Biochemist: The target is a DUF1579 domain-containing protein from an unclassified Rhodococcus: MNALGPLLPILGTWNTNGRVVGDGVTVVGTDTYRRLPGESWIAHDVDVVMGTDHVVAHELIGGEHSSGGWAMYAFDSAAQPTLMRLTLQDDATLLLEGDGVRSRLDLRAGTGRMRAEWERVDDGAWAPWMTLTFDRIV

The starting nanobody, numbered sequentially, is: EVQLVESGGGLVQAGGSLRLSCAASGSTVSGVSVGWYRQAPGKQRVVVASINRDGIITYSNSVKGRFTISRDNAKNTVYLQMNSLKPEDTAVYYCWLLRTITFYYWGQGTQVTVSS

The predicted pose of the binder on its target:
Amino acid sequence: MNALGPLLPILGTWNTNGRVVGDGVTVVGTDTYRRLPGESWIAHDVDVVMGTDHVVAHELIGGEHSSGGWAMYAFDSAAQPTLMRLTLQDDATLLLEGDGVRSRLDLRAGTGRMRAEWERVDDGAWAPWMTLTFDRIV
Amino acid sequence: EVQLVESGGGLVQAGGSLRLSCAASGSTVSGVSVGWYRQAPGKQRVVVASINRDGIITYSNSVKGRFTISRDNAKNTVYLQMNSLKPEDTAVYYCWLLRTITFYYWGQGTQVTVSS
Repeated sequence: MNALGPLLPILGTWNTNGRVVGDGVTVVGTDTYRRLPGESWIAHDVDVVMGTDHVVAHELIGGEHSSGGWAMYAFDSAAQPTLMRLTLQDDATLLLEGDGVRSRLDLRAGTGRMRAEWERVDDGAWAPWMTLTFDRIV
Repeated sequence: EVQLVESGGGLVQAGGSLRLSCAASGSTVSGVSVGWYRQAPGKQRVVVASINRDGIITYSNSVKGRFTISRDNAKNTVYLQMNSLKPEDTAVYYCWLLRTITFYYWGQGTQVTVSS
């Protein structure tokens, strides 16, 4: 089991602003990270508007992924949760990956700010597709 | 893994019609947001039509009244009926599927060419 210490900077409620590359679709809303009892898991709630769509998702981050690092279980409209792998790349960068996508989360993109750069595989290579900025509320 | 495969493109004369299909696997097309965007050579992609998870349909102004988006949950397929086609509609058309912002997918696209 991985200690949650490296993840503690993400805790809190964040204003989310972002854009999909190329088409001008915006993402605006909140992301909330909180510890669950037992201190082995972080609950992550997504509540955003993407273009005209209200998108709500619930995720659990913690435990241990079978390939190393932390697991993330995403619960949405699918019958089974999607499992992704979260790893620490350096002191201030997290990598979330799985299902043909990945995100590099910079924990120190500014005062009270995180930044995620999402990529997906396109024609055999990773290509950017979405950038999010998170500004701490509380 | 989610895969989206577009088909139904081709060459058509102005004023004609085409029906695009998008077969999905790895996710249902119900309970999620789905749509189409297009990209002409040298231009940025533009969203043309969508159905959100609540079933609300949105069209860009350039295609309203001419294009109709629909989905068939039993076939797990999204459609774009394109009528009264214009040369300006020439583009590669991509279907997309959004479960959450984390899980946003699109396919390889299908070419639509409208001759004058």

Structural biologist: All structures and binding changes here are computed predictions, unconfirmed by measurement.

Biochemist: The binder's I101, in CDR3, rests against target V27, M50 and V55. Which way does affinity move with I101R?

Structural biologist: Upward, by prediction, so this becomes the parent. The arginine forms a salt bridge with target D31 and lies along V46, M50, M130 and L132. It probably suits a greasy pocket with an acid within reach of a long side chain.

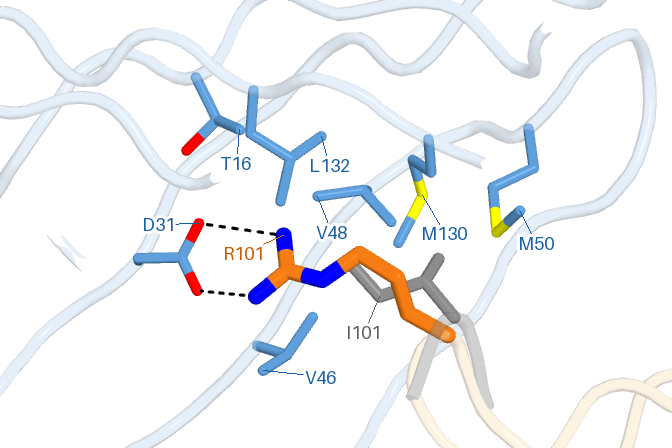
I101R near target D31, V46, M50, M130 and L132, with the old side chain gray, the new one orange and target residues blue. Each close-up shows one of several predicted models, with close polar atoms joined by dashes; a bond that most other predictions lack is treated as absent in the text.

Biochemist: Y104, also in CDR3, leans on target W129. How does Y104A compare with the parent?

Structural biologist: Predicted affinity matches closely, so the parent stays. Alanine still touches W129, and its backbone hydrogen-bonds to target R120. The ring appears dispensable.

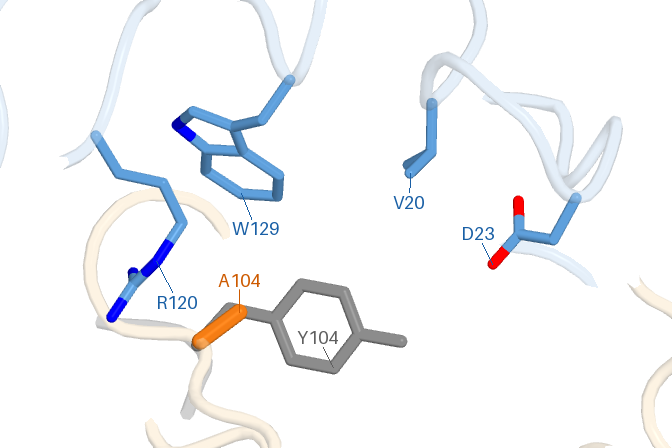
Y104A beside target R120 and W129.

Biochemist: R101 bridges to target D31, and binder T102 touches target M84 and W118. Does R101G+T102K strengthen binding?

Structural biologist: No, predicted binding weakens, and the pose shifts. Lysine pairs with target E59, but glycine only grazes the pocket. The new salt bridge may not repay the loss of the old one and its surrounding packing.

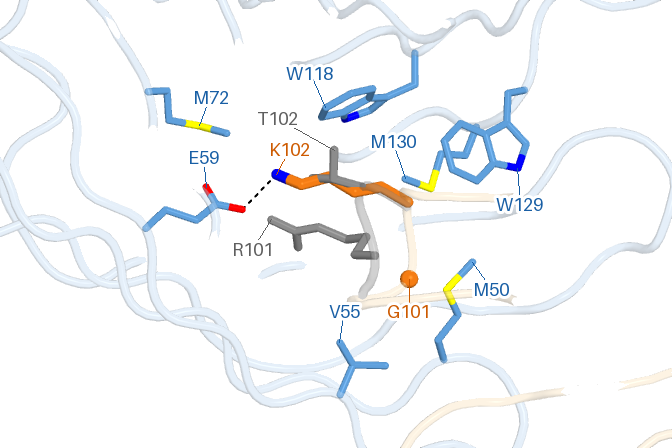
R101G+T102K with target M50, E59, W118 and W129.

Biochemist: N52, in CDR2, touches target D53, and Y105, in CDR3, hydrogen-bonds to target D99. Where does N52T+Y105A take affinity?

Structural biologist: Far down in the prediction, with no reliable pose. Alanine cannot make tyrosine's hydrogen bond, but either mutation could be responsible.

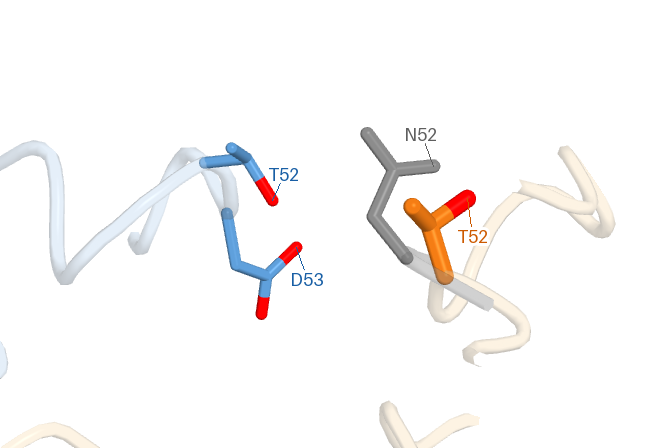
N52T beside target T52 and D53.

Biochemist: How does R101K compare, at the position that pairs with target D31?

Structural biologist: It is predicted to fall far short, and the complex cannot be modelled with confidence. Charge alone seems insufficient. Arginine's longer reach and flat guanidinium group probably matter.

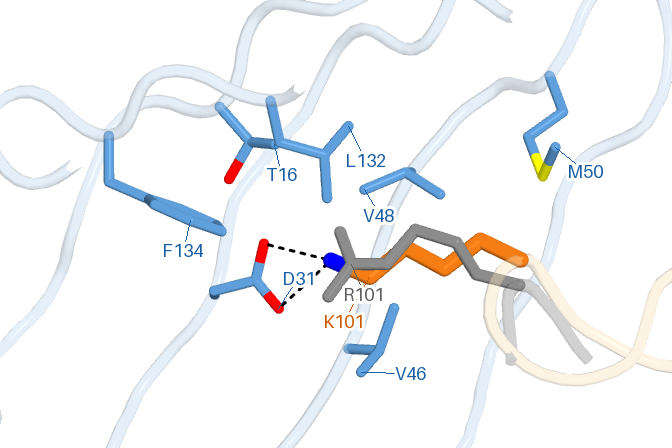
R101K among target D31, V46, M50 and L132.

Biochemist: T102 sits against target M84 and W118, and Y104 against W129. Does T102W+Y104I strengthen binding?

Structural biologist: No, predicted binding is far weaker, with no dependable pose. Since position 104 tolerates alanine, I suspect crowding by tryptophan, though isoleucine's branching could also interfere.

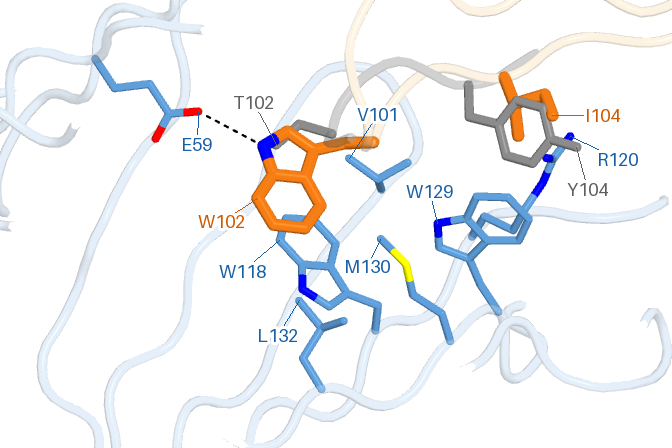
T102W+Y104I near target W118, R120 and W129.

Biochemist: R101 occupies the target's D31 pocket, and Y104 contacts its W129. Which way does R101V+Y104F go?

Structural biologist: Predicted affinity falls. Phenylalanine meets target M50 and W129, but valine retains only M130. Losing the salt bridge and most of the pocket packing is the likelier cause.

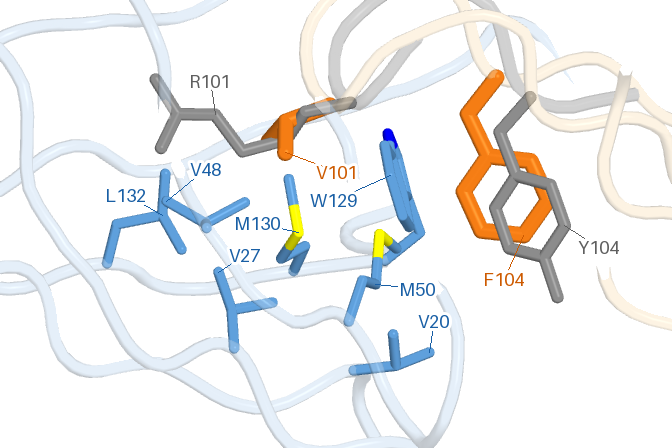
R101V+Y104F with target M50, W129 and M130.

Biochemist: F103, in CDR3, covers target A74, T82 and M84. How does F103L compare?

Structural biologist: It falls short in the prediction, and its placement is uncertain. Leucine is also hydrophobic, so this patch may need a ring's broad, flat face.

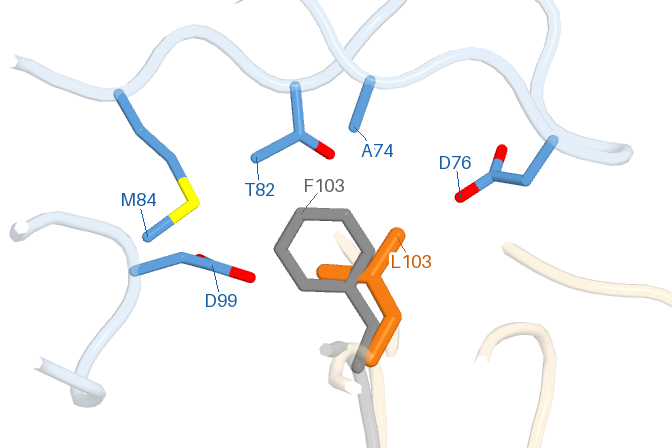
F103L by target A74, T82 and M84.

Biochemist: S33, in CDR1, hydrogen-bonds to target D53, and T100, in CDR3, touches target A57 and D76. Does S33A+T100S strengthen binding?

Structural biologist: Yes, as predicted affinity rises, and both carry forward. Alanine simply rests against D53, while the new serine hydrogen-bonds to D76. Dropping threonine's methyl may free the hydroxyl to turn toward the acid, though neither mutation can take sole credit.

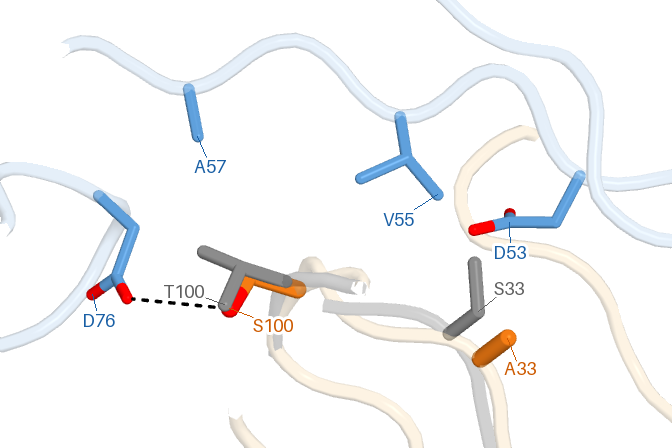
S33A+T100S with target D53, A57 and D76.

Biochemist: The binder's R99 forms a salt bridge with target D76 and a hydrogen bond with T82, while Y105 bonds to target D99. What does R99M+Y105L do to affinity?

Structural biologist: The prediction drops steeply, and no credible pose emerges. Both replacements are nonpolar, which probably leaves two target acids without partners.

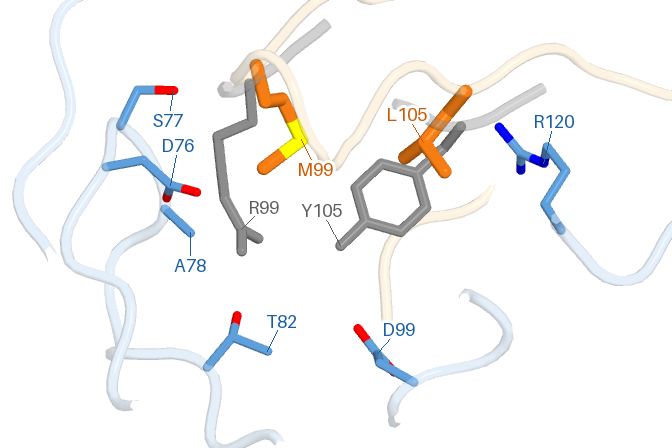
R99M+Y105L near target D76, T82 and D99.

Biochemist: I56, in CDR2, has no consistent target contact, and Y104 lies on target W129. How does I56S+Y104L compare?

Structural biologist: It is predicted to outperform the parent and replaces it. Serine makes no lasting contact either, while leucine keeps W129 and adds a backbone hydrogen bond to target R120. Binder N52 gains a hydrogen bond to target T52 and binder R53 reaches target V55, though some packing on target D53 and D76 goes. Alanine made the same R120 bond without benefit, so that bond alone is an unlikely explanation.

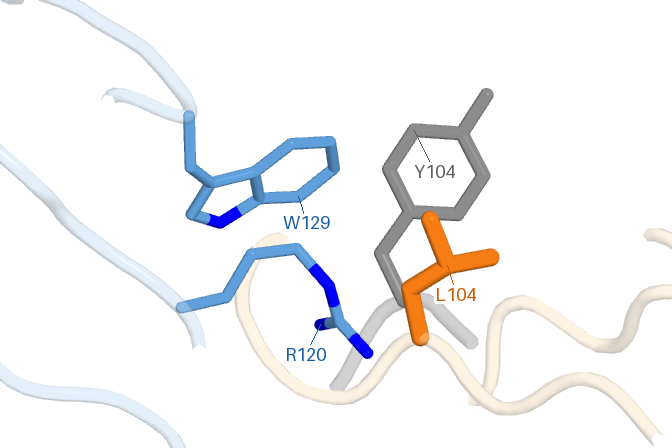
Y104L beside target R120 and W129.

Biochemist: S100 now just brushes target V55, A57 and D76, next to R101 in its pocket. Does S100V+R101P strengthen binding?

Structural biologist: No, modelled binding is much weaker. Valine touches D76 and proline touches target V46 and V55, but the D31 salt bridge is gone. Proline may also distort the loop.

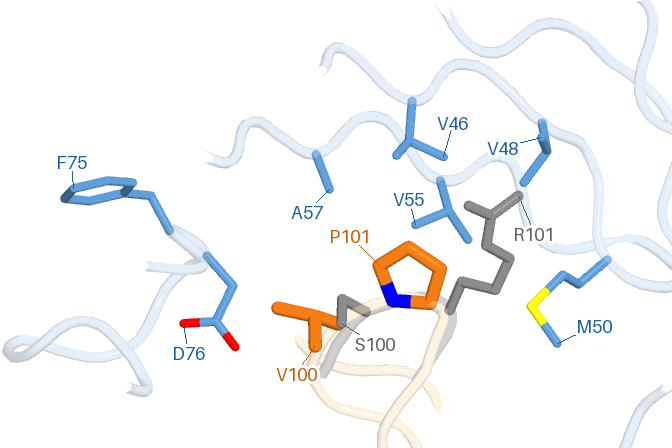
S100V+R101P with target V46, V55 and D76.

Biochemist: Binder N52 hydrogen-bonds to target T52, and Y105 to target D99. Which way does N52Y+Y105F move affinity?

Structural biologist: Sharply downward, by prediction. The new tyrosine only leans on target D53, and phenylalanine, lacking a hydroxyl, hardly meets D99. Both hydrogen bonds vanish, and either loss could matter.

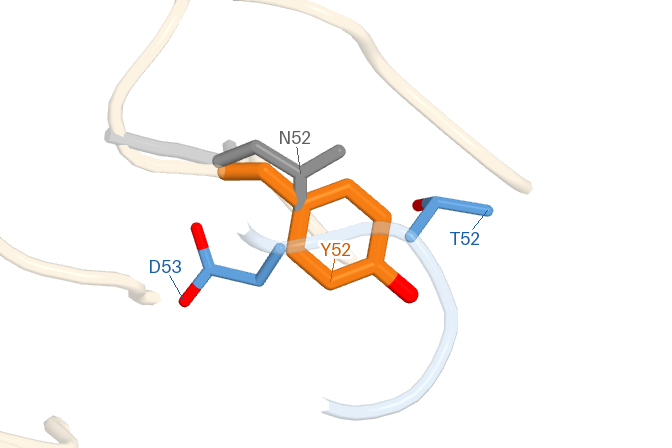
N52Y next to target T52 and D53.

Biochemist: N52 contacts target T52 and D53, and L98, in CDR3, rests on target M50. How does N52S+L98I compare?

Structural biologist: Its predicted affinity falls well short. Serine keeps a hydrogen bond to T52 but loses D53, and isoleucine finds no stable contact. Branching near the backbone may keep it from reaching M50, though the serine could share the blame.

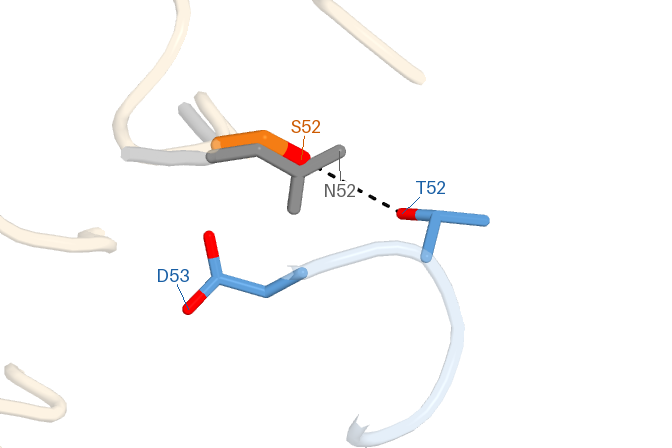
N52S next to target T52 and D53.

Biochemist: L104 engages target R120 and W129, and Y105 bonds to target D99. Does L104N+Y105E strengthen binding?

Structural biologist: No, it is predicted to be far weaker, with no trustworthy pose. Glutamate would probably repel D99, and asparagine is a polar substitute on the W129 ring.

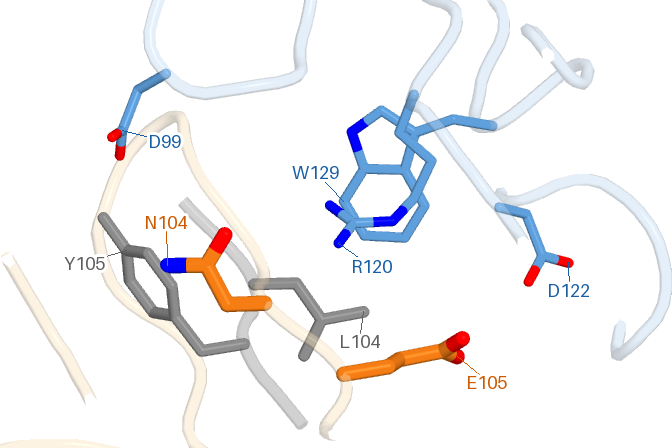
L104N+Y105E laid onto the parent's pose, near target D99, R120 and W129.

Biochemist: In CDR1, G31 skims target S77, and A33 skims target D53. Where does affinity go with G31S+A33G?

Structural biologist: Up, in the prediction, making this the parent. Both positions remain marginal to the interface, while binder N52 gains packing on target T52 and S100 regains it on target D76. The mutated residues' own contacts don't explain the gain; the loops may settle differently.

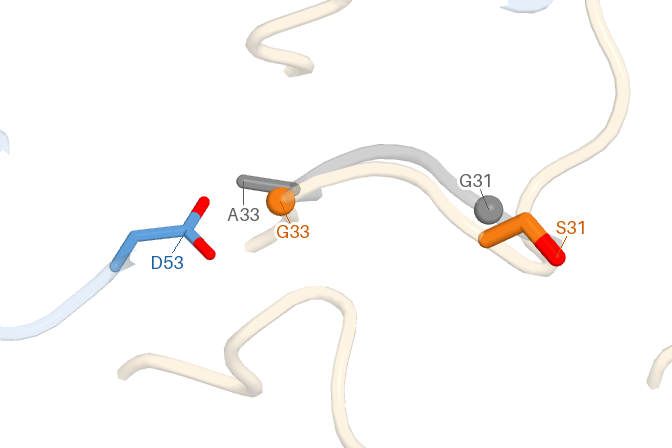
G31S+A33G with target D53.

Biochemist: N52 now hydrogen-bonds to both the side chain and backbone of target T52, and L104 sits on target W129. How does N52Y+L104W compare?

Structural biologist: It falls far below the parent in predicted affinity. Tryptophan keeps the target's R120 and W129 and adds V20, V25 and M50, but tyrosine loses the T52 hydrogen bonds. Extra hydrophobic contact may not make up for them, or the bulk itself may cost something.

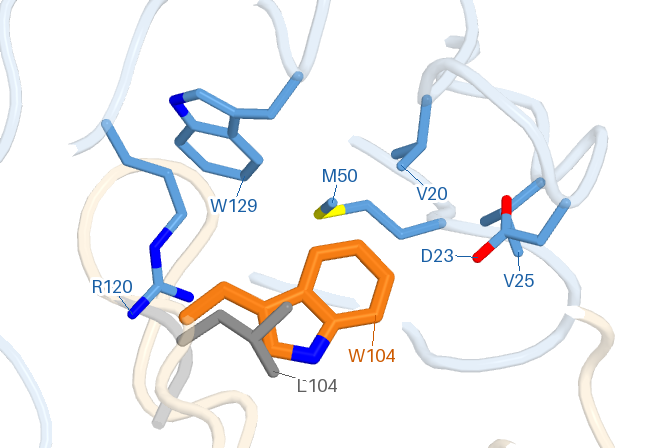
L104W among target V20, V25, M50, R120 and W129.

Biochemist: L98 touches target M50, and S100 touches target D76. Does L98F+S100A strengthen binding?

Structural biologist: No, computed binding is much weaker. Phenylalanine contacts M50 and target W129, and alanine still meets D76, but binder L104 loses its backbone bond to target R120. The ring may nudge the loop aside, though the missing serine hydroxyl could also count.

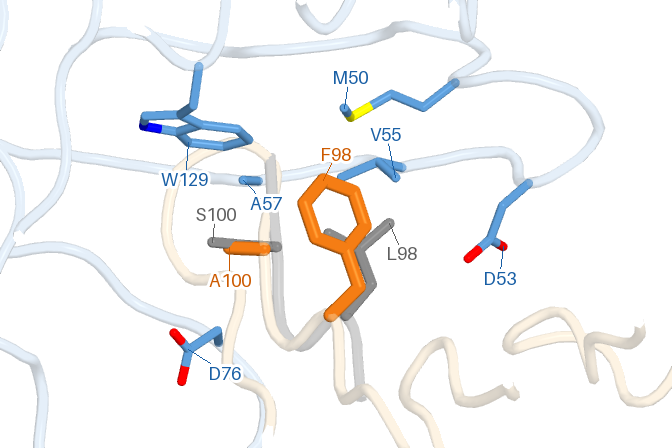
L98F+S100A with target M50, D76 and W129.

Biochemist: Which design is best overall?

Structural biologist: The one carrying G31S+S33G+I56S+T100S+I101R+Y104L, which has a confidently modelled interface and is predicted to bind far better than the start: EVQLVESGGGLVQAGGSLRLSCAASGSTVSSVGVGWYRQAPGKQRVVVASINRDGSITYSNSVKGRFTISRDNAKNTVYLQMNSLKPEDTAVYYCWLLRSRTFLYWGQGTQVTVSS

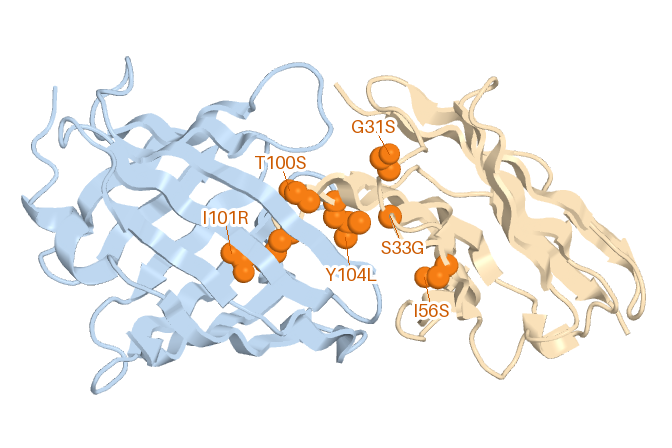
The final complex, with the target pale blue, the binder pale orange and side chains that differ from the start as orange spheres.

Biochemist: What does this target want from a binder?

Structural biologist: The predictions favor a CDR3 that pairs with the target's acids while covering nearby hydrophobic surface. The clearest preferences are arginine at binder position 101, reaching target D31 past V46, M50, M130 and L132, and phenylalanine at 103, over target A74, T82 and M84.

Evidence from paired mutations favors keeping binder R99 for target D76, Y105 for target D99, N52 for target T52 and L98 for target M50. The best design also has small residues at binder positions 33, 100 and 102, and leucine against target W129 at 104, where no ring is needed.

The predictions argue against shortening R101, even to lysine, or replacing the ring of F103. Less certainly, they argue against stripping polar groups from 99 and 105, putting an acid opposite target D99, or adding bulk at 52, 98 and 102.